The target was the ClpS core domain-containing adaptor protein from Amycolatopsis: MEAERHWAVVVHNDDANTHAGVAYVVGRVFGLPVDRGFEFADDVHESGSSVLTWCSTQDTAEDLVARLQVHGLHATVGIPS

The starting binder was a nanobody, numbered here sequentially along its chain: QVQLQESGGGLVQAGGSLRLSCAAAGRTSSIKNIGWFRQAPGKEREFVGTMLWRSGLTYYADSVKGRFIISRDNAKNTVYLQMNSLKPEDTAVYYCAAADAYVSPRRDFYYWGQGTQVTVSS

The two are predicted to dock like this:
């Protein structure tokens, strides 16, 4: 078990990105298979936001958010409790 | 929090079939993926198969492909593992597991059941 899961990388729905665009970015940044990428994109669209991954350190979460933002996604670090 | 409970394990003859159930409770809306794993005595836990929660798309380990089928009853938050053409090497404790994220560099599944024993005799 990871010691703690304090920081979520959350992607939010926005009007600027298509489902295919979201799926492509998470595939390139995280290596997700295409089908899982589309599942994620659908979840973001229908739910308004979704957790992409959990991180044990804030620095890791902030780095991943920055990488998603460079690709045009609306991403933030969250701490869902 | 997601709680998972496996059931349906038991003793079965080689060539037989068995259906395992995994009941999910708690914050089941957080589930993104469901998986089945198994662990034989003295061995590391082994991937069996997964099902993406929203689409139902499945993926299987080569050792079980064509013999095992994952399915889901959405009304009951229950996932099944249908195991056909069972072999003695399928003997293991079977676990269901759930992921509440789409990516984990080291561990895709955070929530785990307690396991159910499957024993295949010749």
């Amino acid at each position: 078990m990871e010691a703690e899961r304090h920081w979520a990388v959350v992607v939010h729905n926005d009007d600027a990105n298509t489902h295919a665009g979201v799926a492509y970015v998470v595939g390139r940044v995280f290596g997700l298979p295409v089908d899982r990428g589309f599942e994620f994109a659908d979840d973001v669209h229908e739910s308004g936001s979704s957790v992409l991954t959990w991180c044990s350190t804030q620095d890791t979460a902030e780095d991943l958010v920055a990488r998603l933002q460079v690709h045009g996604l609306h991403a933030t670090v969250g701490i869902p409790s | 929090q997601v709680q998972l409970q496996e059931s349906g394990g038991g003793l079965v003859q080689a060539g037989g079939s068995l259906r395992l159930s995994c009941a999910a409770a708690g914050r089941t809306s957080s589930i993104k993926n469901i998986g089945w794993f198994r662990q034989a005595p003295g061995k590391e836990r082994e991937f069996v198969g997964t099902m993406l929660w929203r689409s139902g798309l499945t993926y299987y380990a080569d050792s079980v492909k064509g013999r095992f089928i994952i399915s889901r009853d959405n009304a009951k938050n229950t996932v099944y593992l249908q195991m056909n053409s069972l072999k003695p090497e399928d003997t293991a404790v079977y676990y269901c597991a759930a992921a509440d994220a789409y990516v984990s560099p080291r561990r895709d599944f955070y929530y785990w059941g307690q396991g159910t024993q499957v024993t295949v005799s010749s």

All structures and binding outcomes below were predicted by computation, and none was measured in an experiment.

The variant with arginine in place of Lys32, aspartate in place of Trp53 and leucine in place of Pro105 was predicted to lose much of its affinity. It could not be placed reliably on the target, so the starting binder remained the working design. In CDR1, Lys32 had formed a salt bridge with target Asp43 and a hydrogen bond to Ser50. In CDR2, the Trp53 backbone had bonded to target Glu39, while Pro105 in CDR3 only grazed target Thr53. An aspartate so near Glu39 may have been repelled.

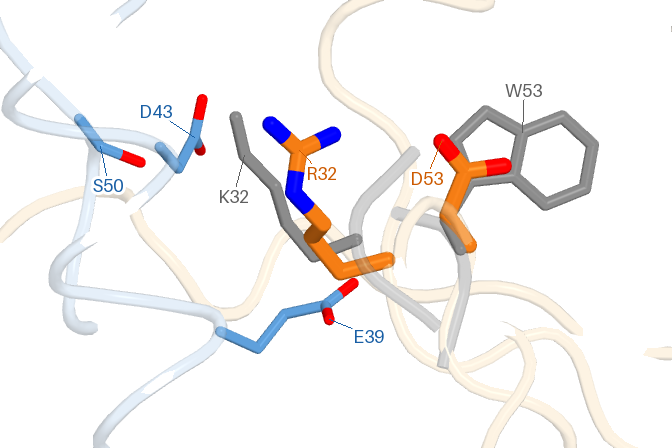
Arg32 and Asp53 laid onto the earlier pose near target Glu39, Asp43 and Ser50, with old side chains gray, new ones orange and target residues blue. Dashes in these pictures mark polar contacts in a single prediction; the text follows the consensus of the predictions, so the two can differ.

As for the variant with leucine in place of Asn33, leucine in place of Val103 and glutamate in place of Arg107, it was predicted to bind better. Leu33 rested against target Arg36, which asparagine had only brushed. Leu103 kept valine's contacts with target Phe30, Leu32, Leu52 and Thr53, including backbone hydrogen bonds to the last two. Arg107 had skimmed target Met1 and Glu2, and Glu107 found no steady partner. Fuller nonpolar contact may have helped, though no edit was tested alone. All three entered the working design.

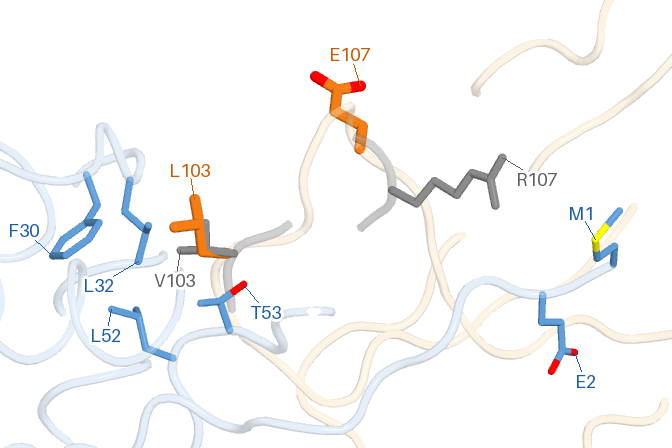
The edits to Leu103 and Glu107, with target Met1, Glu2, Phe30, Leu32, Leu52 and Thr53.

The forecast for tyrosine in place of Ser55, methionine in place of Ala101 and tyrosine in place of Leu103 was much worse binding. No dependable complex emerged. Ser55 had hydrogen-bonded to target Glu39 through both backbone and side chain, Ala101 had sat against target Thr53, and Leu103 had lain on the hydrophobic patch around target Phe30. Enlarging all three together may have crowded the interface.

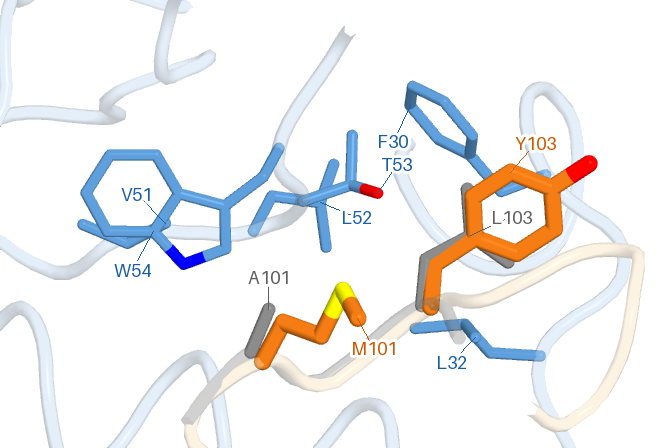
The edits to Tyr103 and Met101, with target Phe30, Leu32 and Val51 through Trp54.

When tryptophan in place of Leu33, valine in place of Leu103 and isoleucine in place of Tyr110 were introduced, the modelled complex was weaker. Trp33 still met target Arg36, but the shorter Val103 lost target Leu32 and the backbone bond to Thr53. Ile110 kept target Arg5 while giving up tyrosine's contact and hydrogen bond with Glu2. Elsewhere, binder Leu52 left target Asp35, and new contacts from binder Arg54 to target Asp42 and binder Tyr102 to target Leu52 apparently did not compensate.

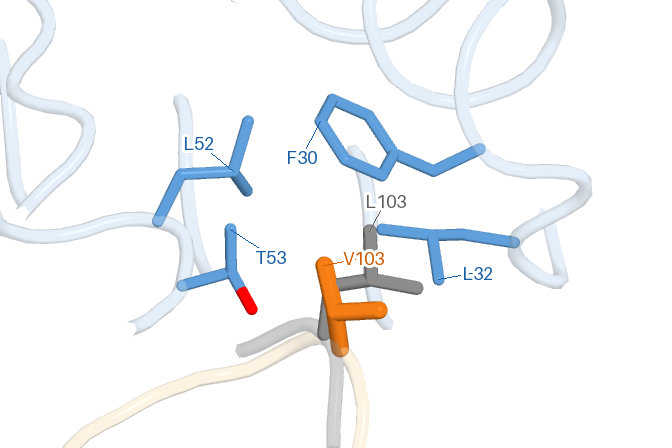
The edit to Val103, with target Phe30, Leu32, Leu52 and Thr53.

With serine in place of Leu33, lysine in place of Arg54 and isoleucine in place of Leu103, predicted recognition of the target was far poorer than in the working design. Lys54 preserved arginine's salt bridges to target Asp43 and Glu46, and Ile103 preserved leucine's contacts. The visible loss was at Ser33, which no longer lay against target Arg36. That suggests a use for bulk there, but hardly explains so large a drop.

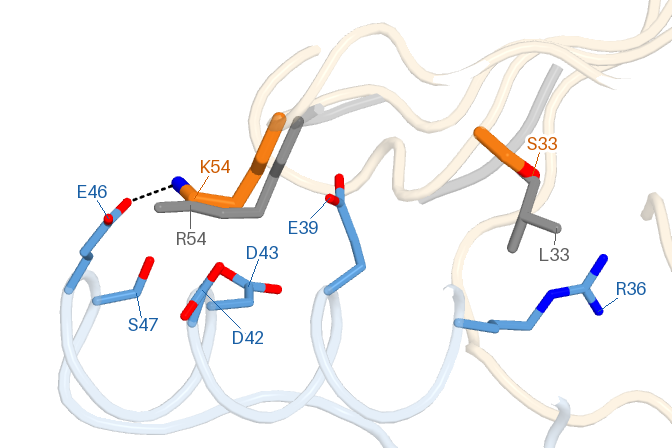
The edits to Lys54 and Ser33, with target Arg36, Glu39, Asp42, Asp43, Glu46 and Ser47.

With proline in place of Asp100 and valine in place of Leu103, computed affinity fell sharply, and the binder's position became uncertain. Asp100 had formed a salt bridge with target Arg5. Proline lacks that charge and restricts the backbone, which could have disturbed the CDR3 stretch running along the target's strand. Valine had held a bound position before, making proline the likelier cause.

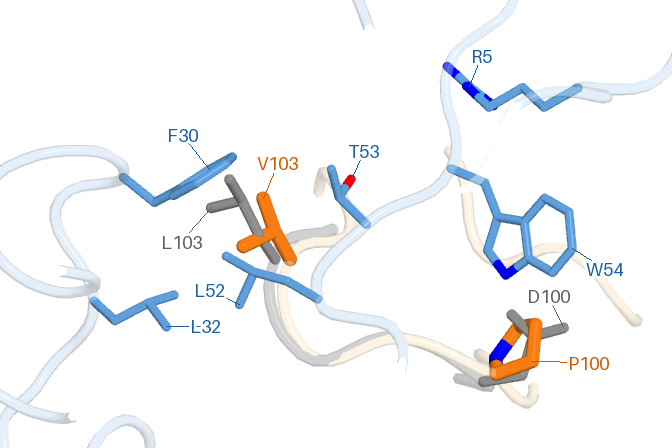
The edits to Val103 and Pro100, with target Arg5, Phe30, Leu32, Leu52, Thr53 and Trp54.

The variant with phenylalanine in place of Ser29, alanine in place of Leu52 and arginine in place of Trp53 was expected to lose a great deal of affinity. It had no trustworthy bound arrangement. Ser29 had made no lasting contact, and Trp53 had bonded to target Glu39 through its backbone. Binder Leu52, however, had spanned Asp35, Arg36 and Glu39 on a target helix, a surface alanine is probably too short to cover.

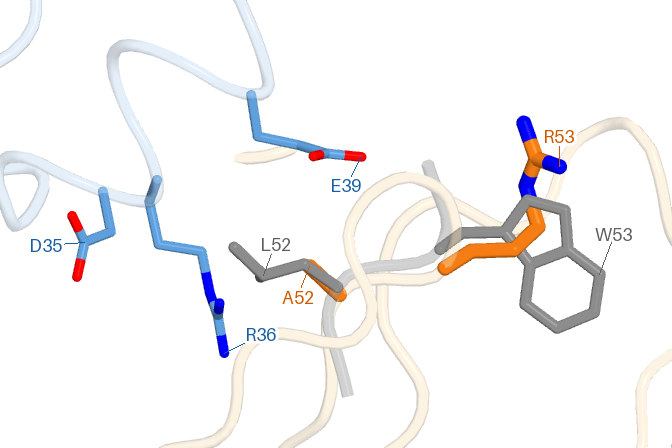
The edits to Ala52 and Arg53, with target Asp35, Arg36 and Glu39.

As for histidine in place of Trp53 and tyrosine in place of Leu103, this variant was predicted to bind better. His53 retained the backbone bond to target Glu39. Tyr103 lay against target Phe30, Leu32 and Thr53 and kept both backbone bonds, although it no longer nestled against target Leu52. An aromatic ring may suit this patch, but the contacts do not explain the gain or separate the edits. Both joined the working design, so tyrosine at 103 was evidently not enough by itself to cause the earlier collapse.

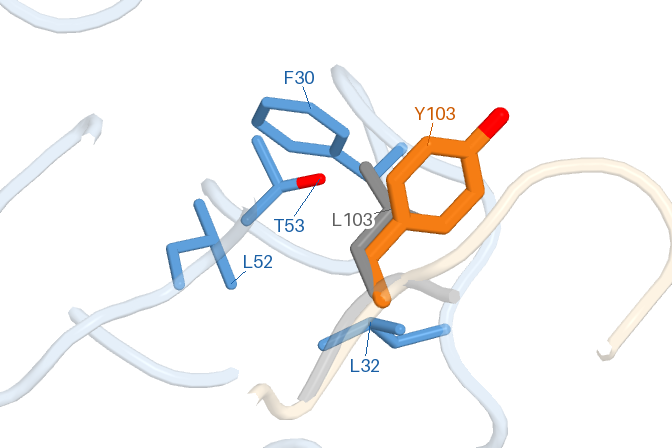
The edit to Tyr103, with target Phe30, Leu32, Leu52 and Thr53.

The prediction for asparagine in place of Ser55 and aspartate in place of Glu107 was much worse binding, with no settled complex. In the working design, Glu107 now formed a salt bridge with target Arg36, and Ser55 still bonded twice to target Glu39. Both edits look mild, but hydrogen bonds and salt bridges depend on reach. Aspartate may have been too short, or asparagine too long.

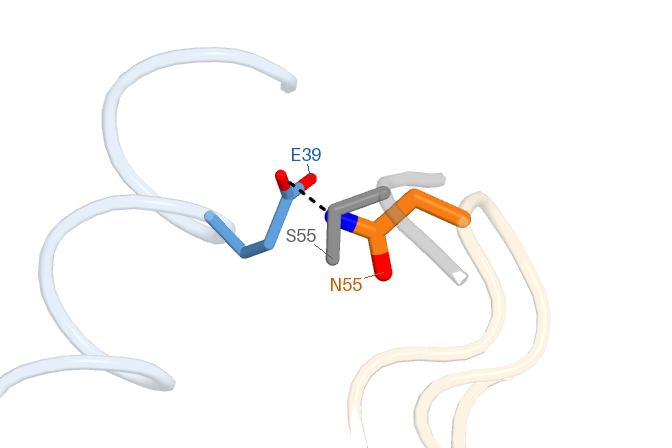
The edit to Asn55, with target Glu39.

When aspartate in place of Tyr103 and methionine in place of Tyr110 were introduced, the modelled complex was far weaker. Asp103 still touched target Leu32 and Thr53 and bonded to the Leu52 backbone, but lost Phe30 and the hydrogen bond to Thr53. Met110 kept target Arg5 and lost Glu2. A carboxylate on a hydrophobic patch sheds water without gaining a charged partner, which plausibly contributed.

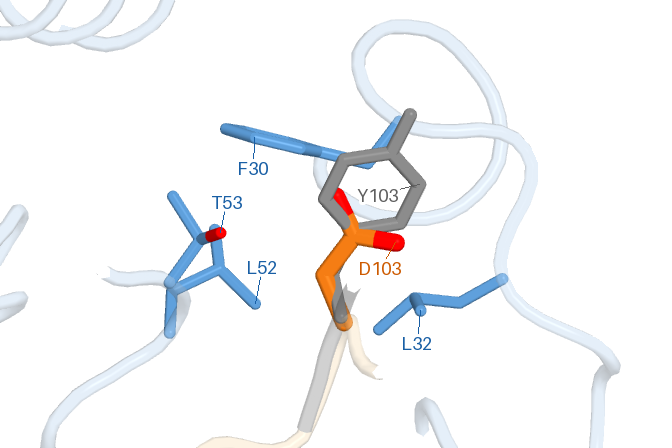
The edit to Asp103, with target Phe30, Leu32, Leu52 and Thr53.

With proline in place of Lys32 and asparagine in place of Tyr102, predicted recognition was far poorer, and the binder could not be positioned with confidence. Lys32 had paired with target Asp43. Tyr102 had lain against target Arg36, Glu39, Phe40 and Asp43, hydrogen-bonding to Arg36, Asp43 and the Leu52 backbone. It thus linked the target's helix and strand, something a small amide probably could not do, though the lost lysine may also have mattered.

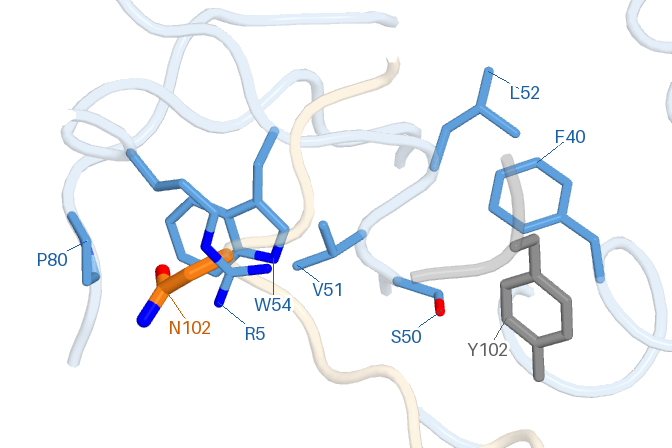
Asn102 laid onto the earlier pose, with target residues including Phe40, Ser50, Val51, Leu52 and Trp54.

With glutamine in place of His53, histidine in place of Tyr59 and leucine in place of Ala101, computed affinity dropped steeply. Gln53 kept the backbone bond to target Glu39, and Leu101 added target Trp54 to its contact with Thr53. His59, however, lost tyrosine's contact and hydrogen bond with target Asp35, perhaps because it was too short. Touching an extra residue did not guarantee a better design.

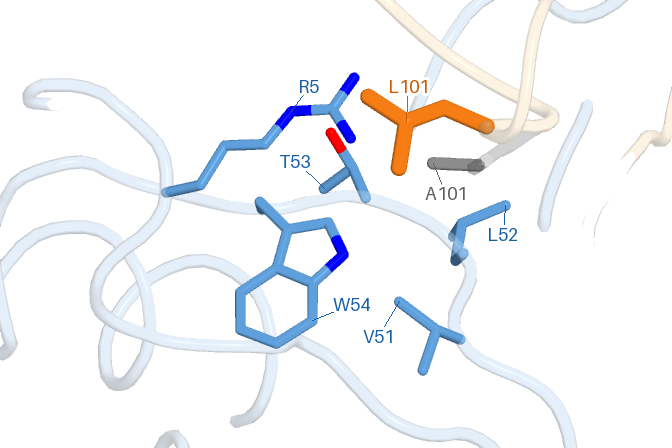
The edit to Leu101, with target Arg5 and Val51 through Trp54.

The variant with leucine in place of Arg54 and asparagine in place of Tyr102 was predicted to lose much of its affinity. No reliable complex formed. Arg54 had lain along the acidic face of the target helix, bridging to Asp43 and Glu46, which neutral leucine cannot do. The Tyr102 ring was also gone again, so the two losses could not be weighed separately.

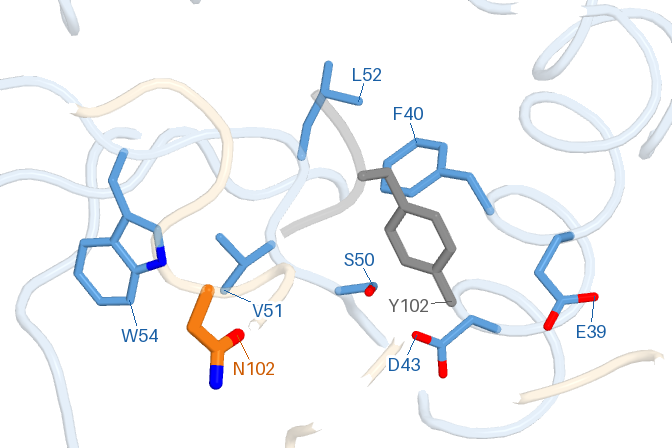
Asn102 laid onto the earlier pose, with target residues including Glu39, Phe40, Asp43 and Leu52.

As for phenylalanine in place of Tyr110 and serine in place of Tyr111, this variant was expected to bind far worse. Tyr110 had rested on target Glu2 and Arg5, and Tyr111 had just reached Arg5. Neither replacement held a steady contact. Phenylalanine lacks only the hydroxyl, so that group may help hold the ring near these charged residues, unless Tyr111 had been supporting the loop.

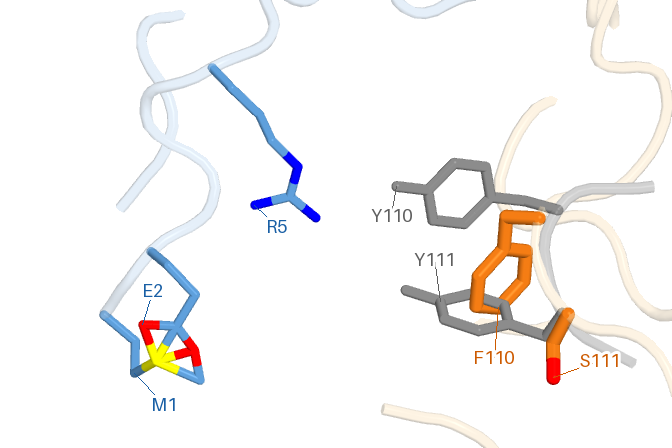
The edits to Phe110 and Ser111, with target Met1, Glu2 and Arg5.

The forecast for serine in place of Leu52, leucine in place of Tyr103 and arginine in place of Tyr110 was much worse binding, without a credible bound position. Leucine at 103 had served in an earlier working design, which points toward the other edits. Serine probably could not cover target Asp35, Arg36 and Glu39, and Arg110 brought positive charge to where tyrosine had met target Arg5.

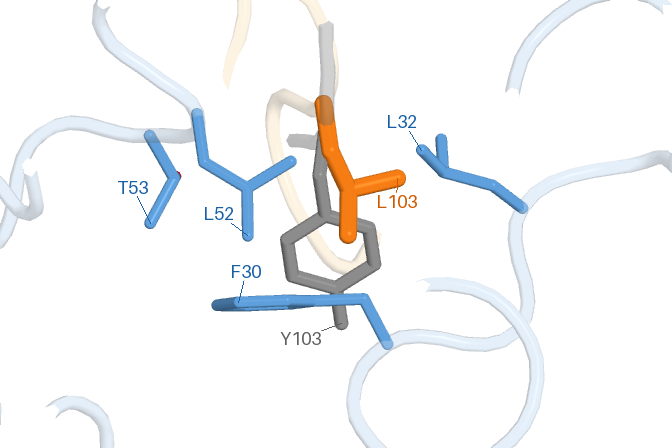
The edit to Leu103, with target Phe30, Leu32, Leu52 and Thr53.

When serine in place of Leu57, serine in place of Ala101 and leucine in place of Tyr103 were introduced, the modelled complex was much weaker. Ser57 lost leucine's contact with target Asp35. Ser101 still touched target Thr53, and Leu103 regained contact with target Leu52. Two nonpolar side chains had become polar, which may have loosened the fit, but the contacts changed little for such a decline.

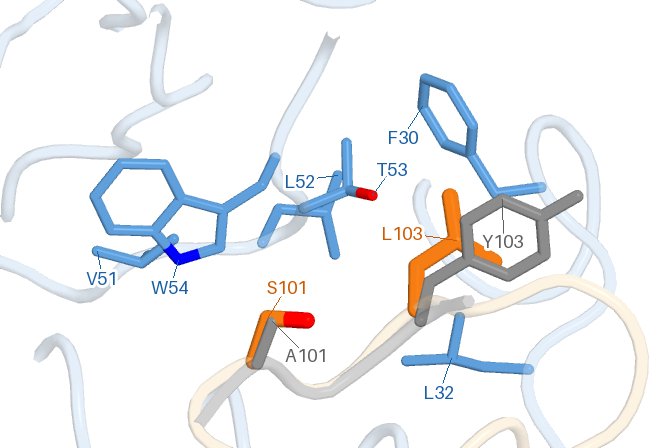
The edits to Leu103 and Ser101, with target Phe30, Leu32 and Val51 through Trp54.

With arginine in place of Leu52 and isoleucine in place of Tyr103, predicted recognition was far poorer, and the binder's placement was unresolved. Isoleucine had previously reached the hydrophobic patch, so suspicion fell more on Arg52. Although the old leucine's neighbors included target Asp35 and Glu39, it also lay against target Arg36, which a long, positive side chain might crowd or repel.

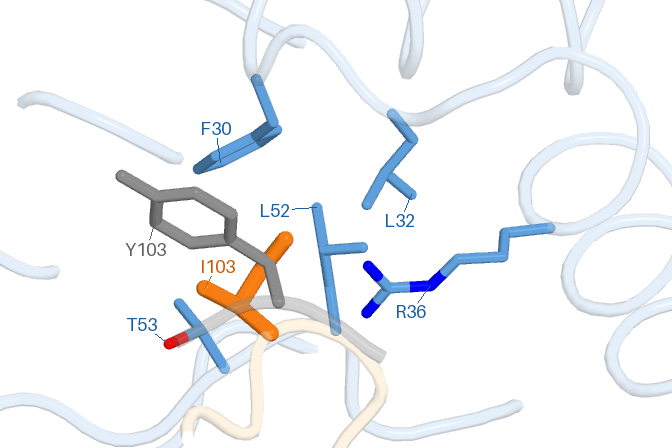
The edit to Ile103, with target Phe30, Leu32, Arg36, Leu52 and Thr53.

With glutamate in place of Asp100 and asparagine in place of Tyr103, computed affinity decreased greatly, leaving no dependable complex. Glutamate kept the charge that had paired with target Arg5, but its extra length may have spoiled the geometry. Asparagine, like aspartate before it, offered a small polar group to a patch that seemed to prefer hydrophobic bulk.

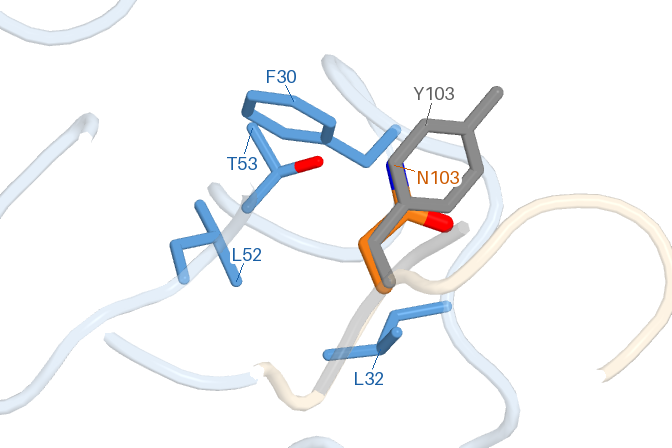
The edit to Asn103, with target Phe30, Leu32, Leu52 and Thr53.

The variant with leucine in place of Ser55 and leucine in place of Tyr103 was predicted to lose much of its affinity. Leu55 touched target Glu39 and kept the backbone bond, but lost the hydroxyl's hydrogen bond. Leu103 made its familiar contacts. Elsewhere, binder Leu33 left target Arg36, binder Arg54 switched a salt bridge from target Glu46 to Asp42, and binder Lys32 gained a bond to target Ser50. A greasy group beside Glu39 may have unsettled this region.

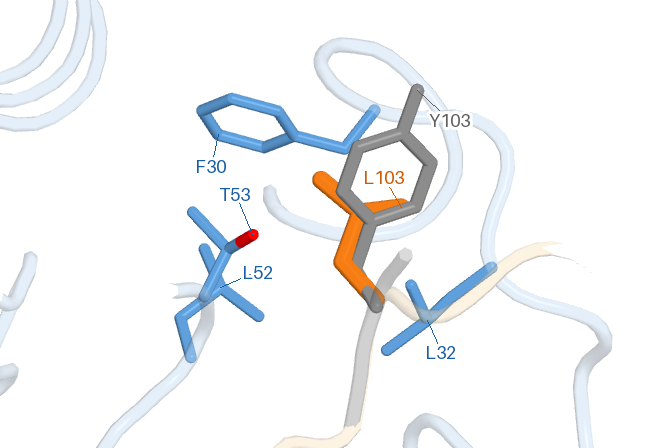
The edit to Leu103, with target Phe30, Leu32, Leu52 and Thr53.

The best design therefore carried four edits: leucine in place of Asn33, histidine in place of Trp53, tyrosine in place of Val103 and glutamate in place of Arg107. It was predicted to bind far better than the starting nanobody, with a confidently modelled interface.

Its sequence was: QVQLQESGGGLVQAGGSLRLSCAAAGRTSSIKLIGWFRQAPGKEREFVGTMLHRSGLTYYADSVKGRFIISRDNAKNTVYLQMNSLKPEDTAVYYCAAADAYYSPREDFYYWGQGTQVTVSS

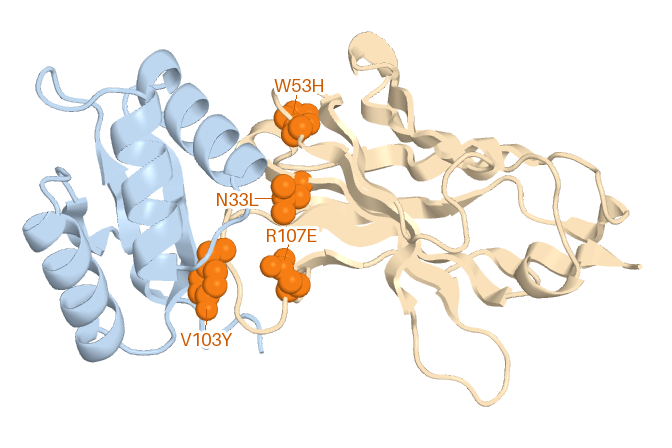
The whole final complex, with the target pale blue, the binder pale orange and side chains that differ from the start as orange spheres.

Because edits always came in groups, the preferences at single positions remained inferences. The predictions favored a CDR3 bonded backbone to backbone with target Leu52, with tyrosine at binder position 102 against the helix and a large hydrophobic residue at 103 over target Phe30 and Leu32, tyrosine in the best design. Around these, they favored a small alanine at 101 and tyrosine at 110 beside target Glu2 and Arg5.

They also favored matched charges, with binder Lys32 and Arg54 facing target Asp43 and, for the arginine, Glu46, while binder Asp100 and Glu107 faced target Arg5 and Arg36. Along the helix, the preferred binder residues were leucines at 33, 52 and 57, a small hydroxyl at 55 for target Glu39, and tyrosine at 59 for target Asp35. The predictions argued against small polar residues at 102 or 103, shrinking or charging binder Leu52, enlarging Ser55, placing proline at the salt-bridging positions 32 and 100, and assuming that a conservative swap would be harmless.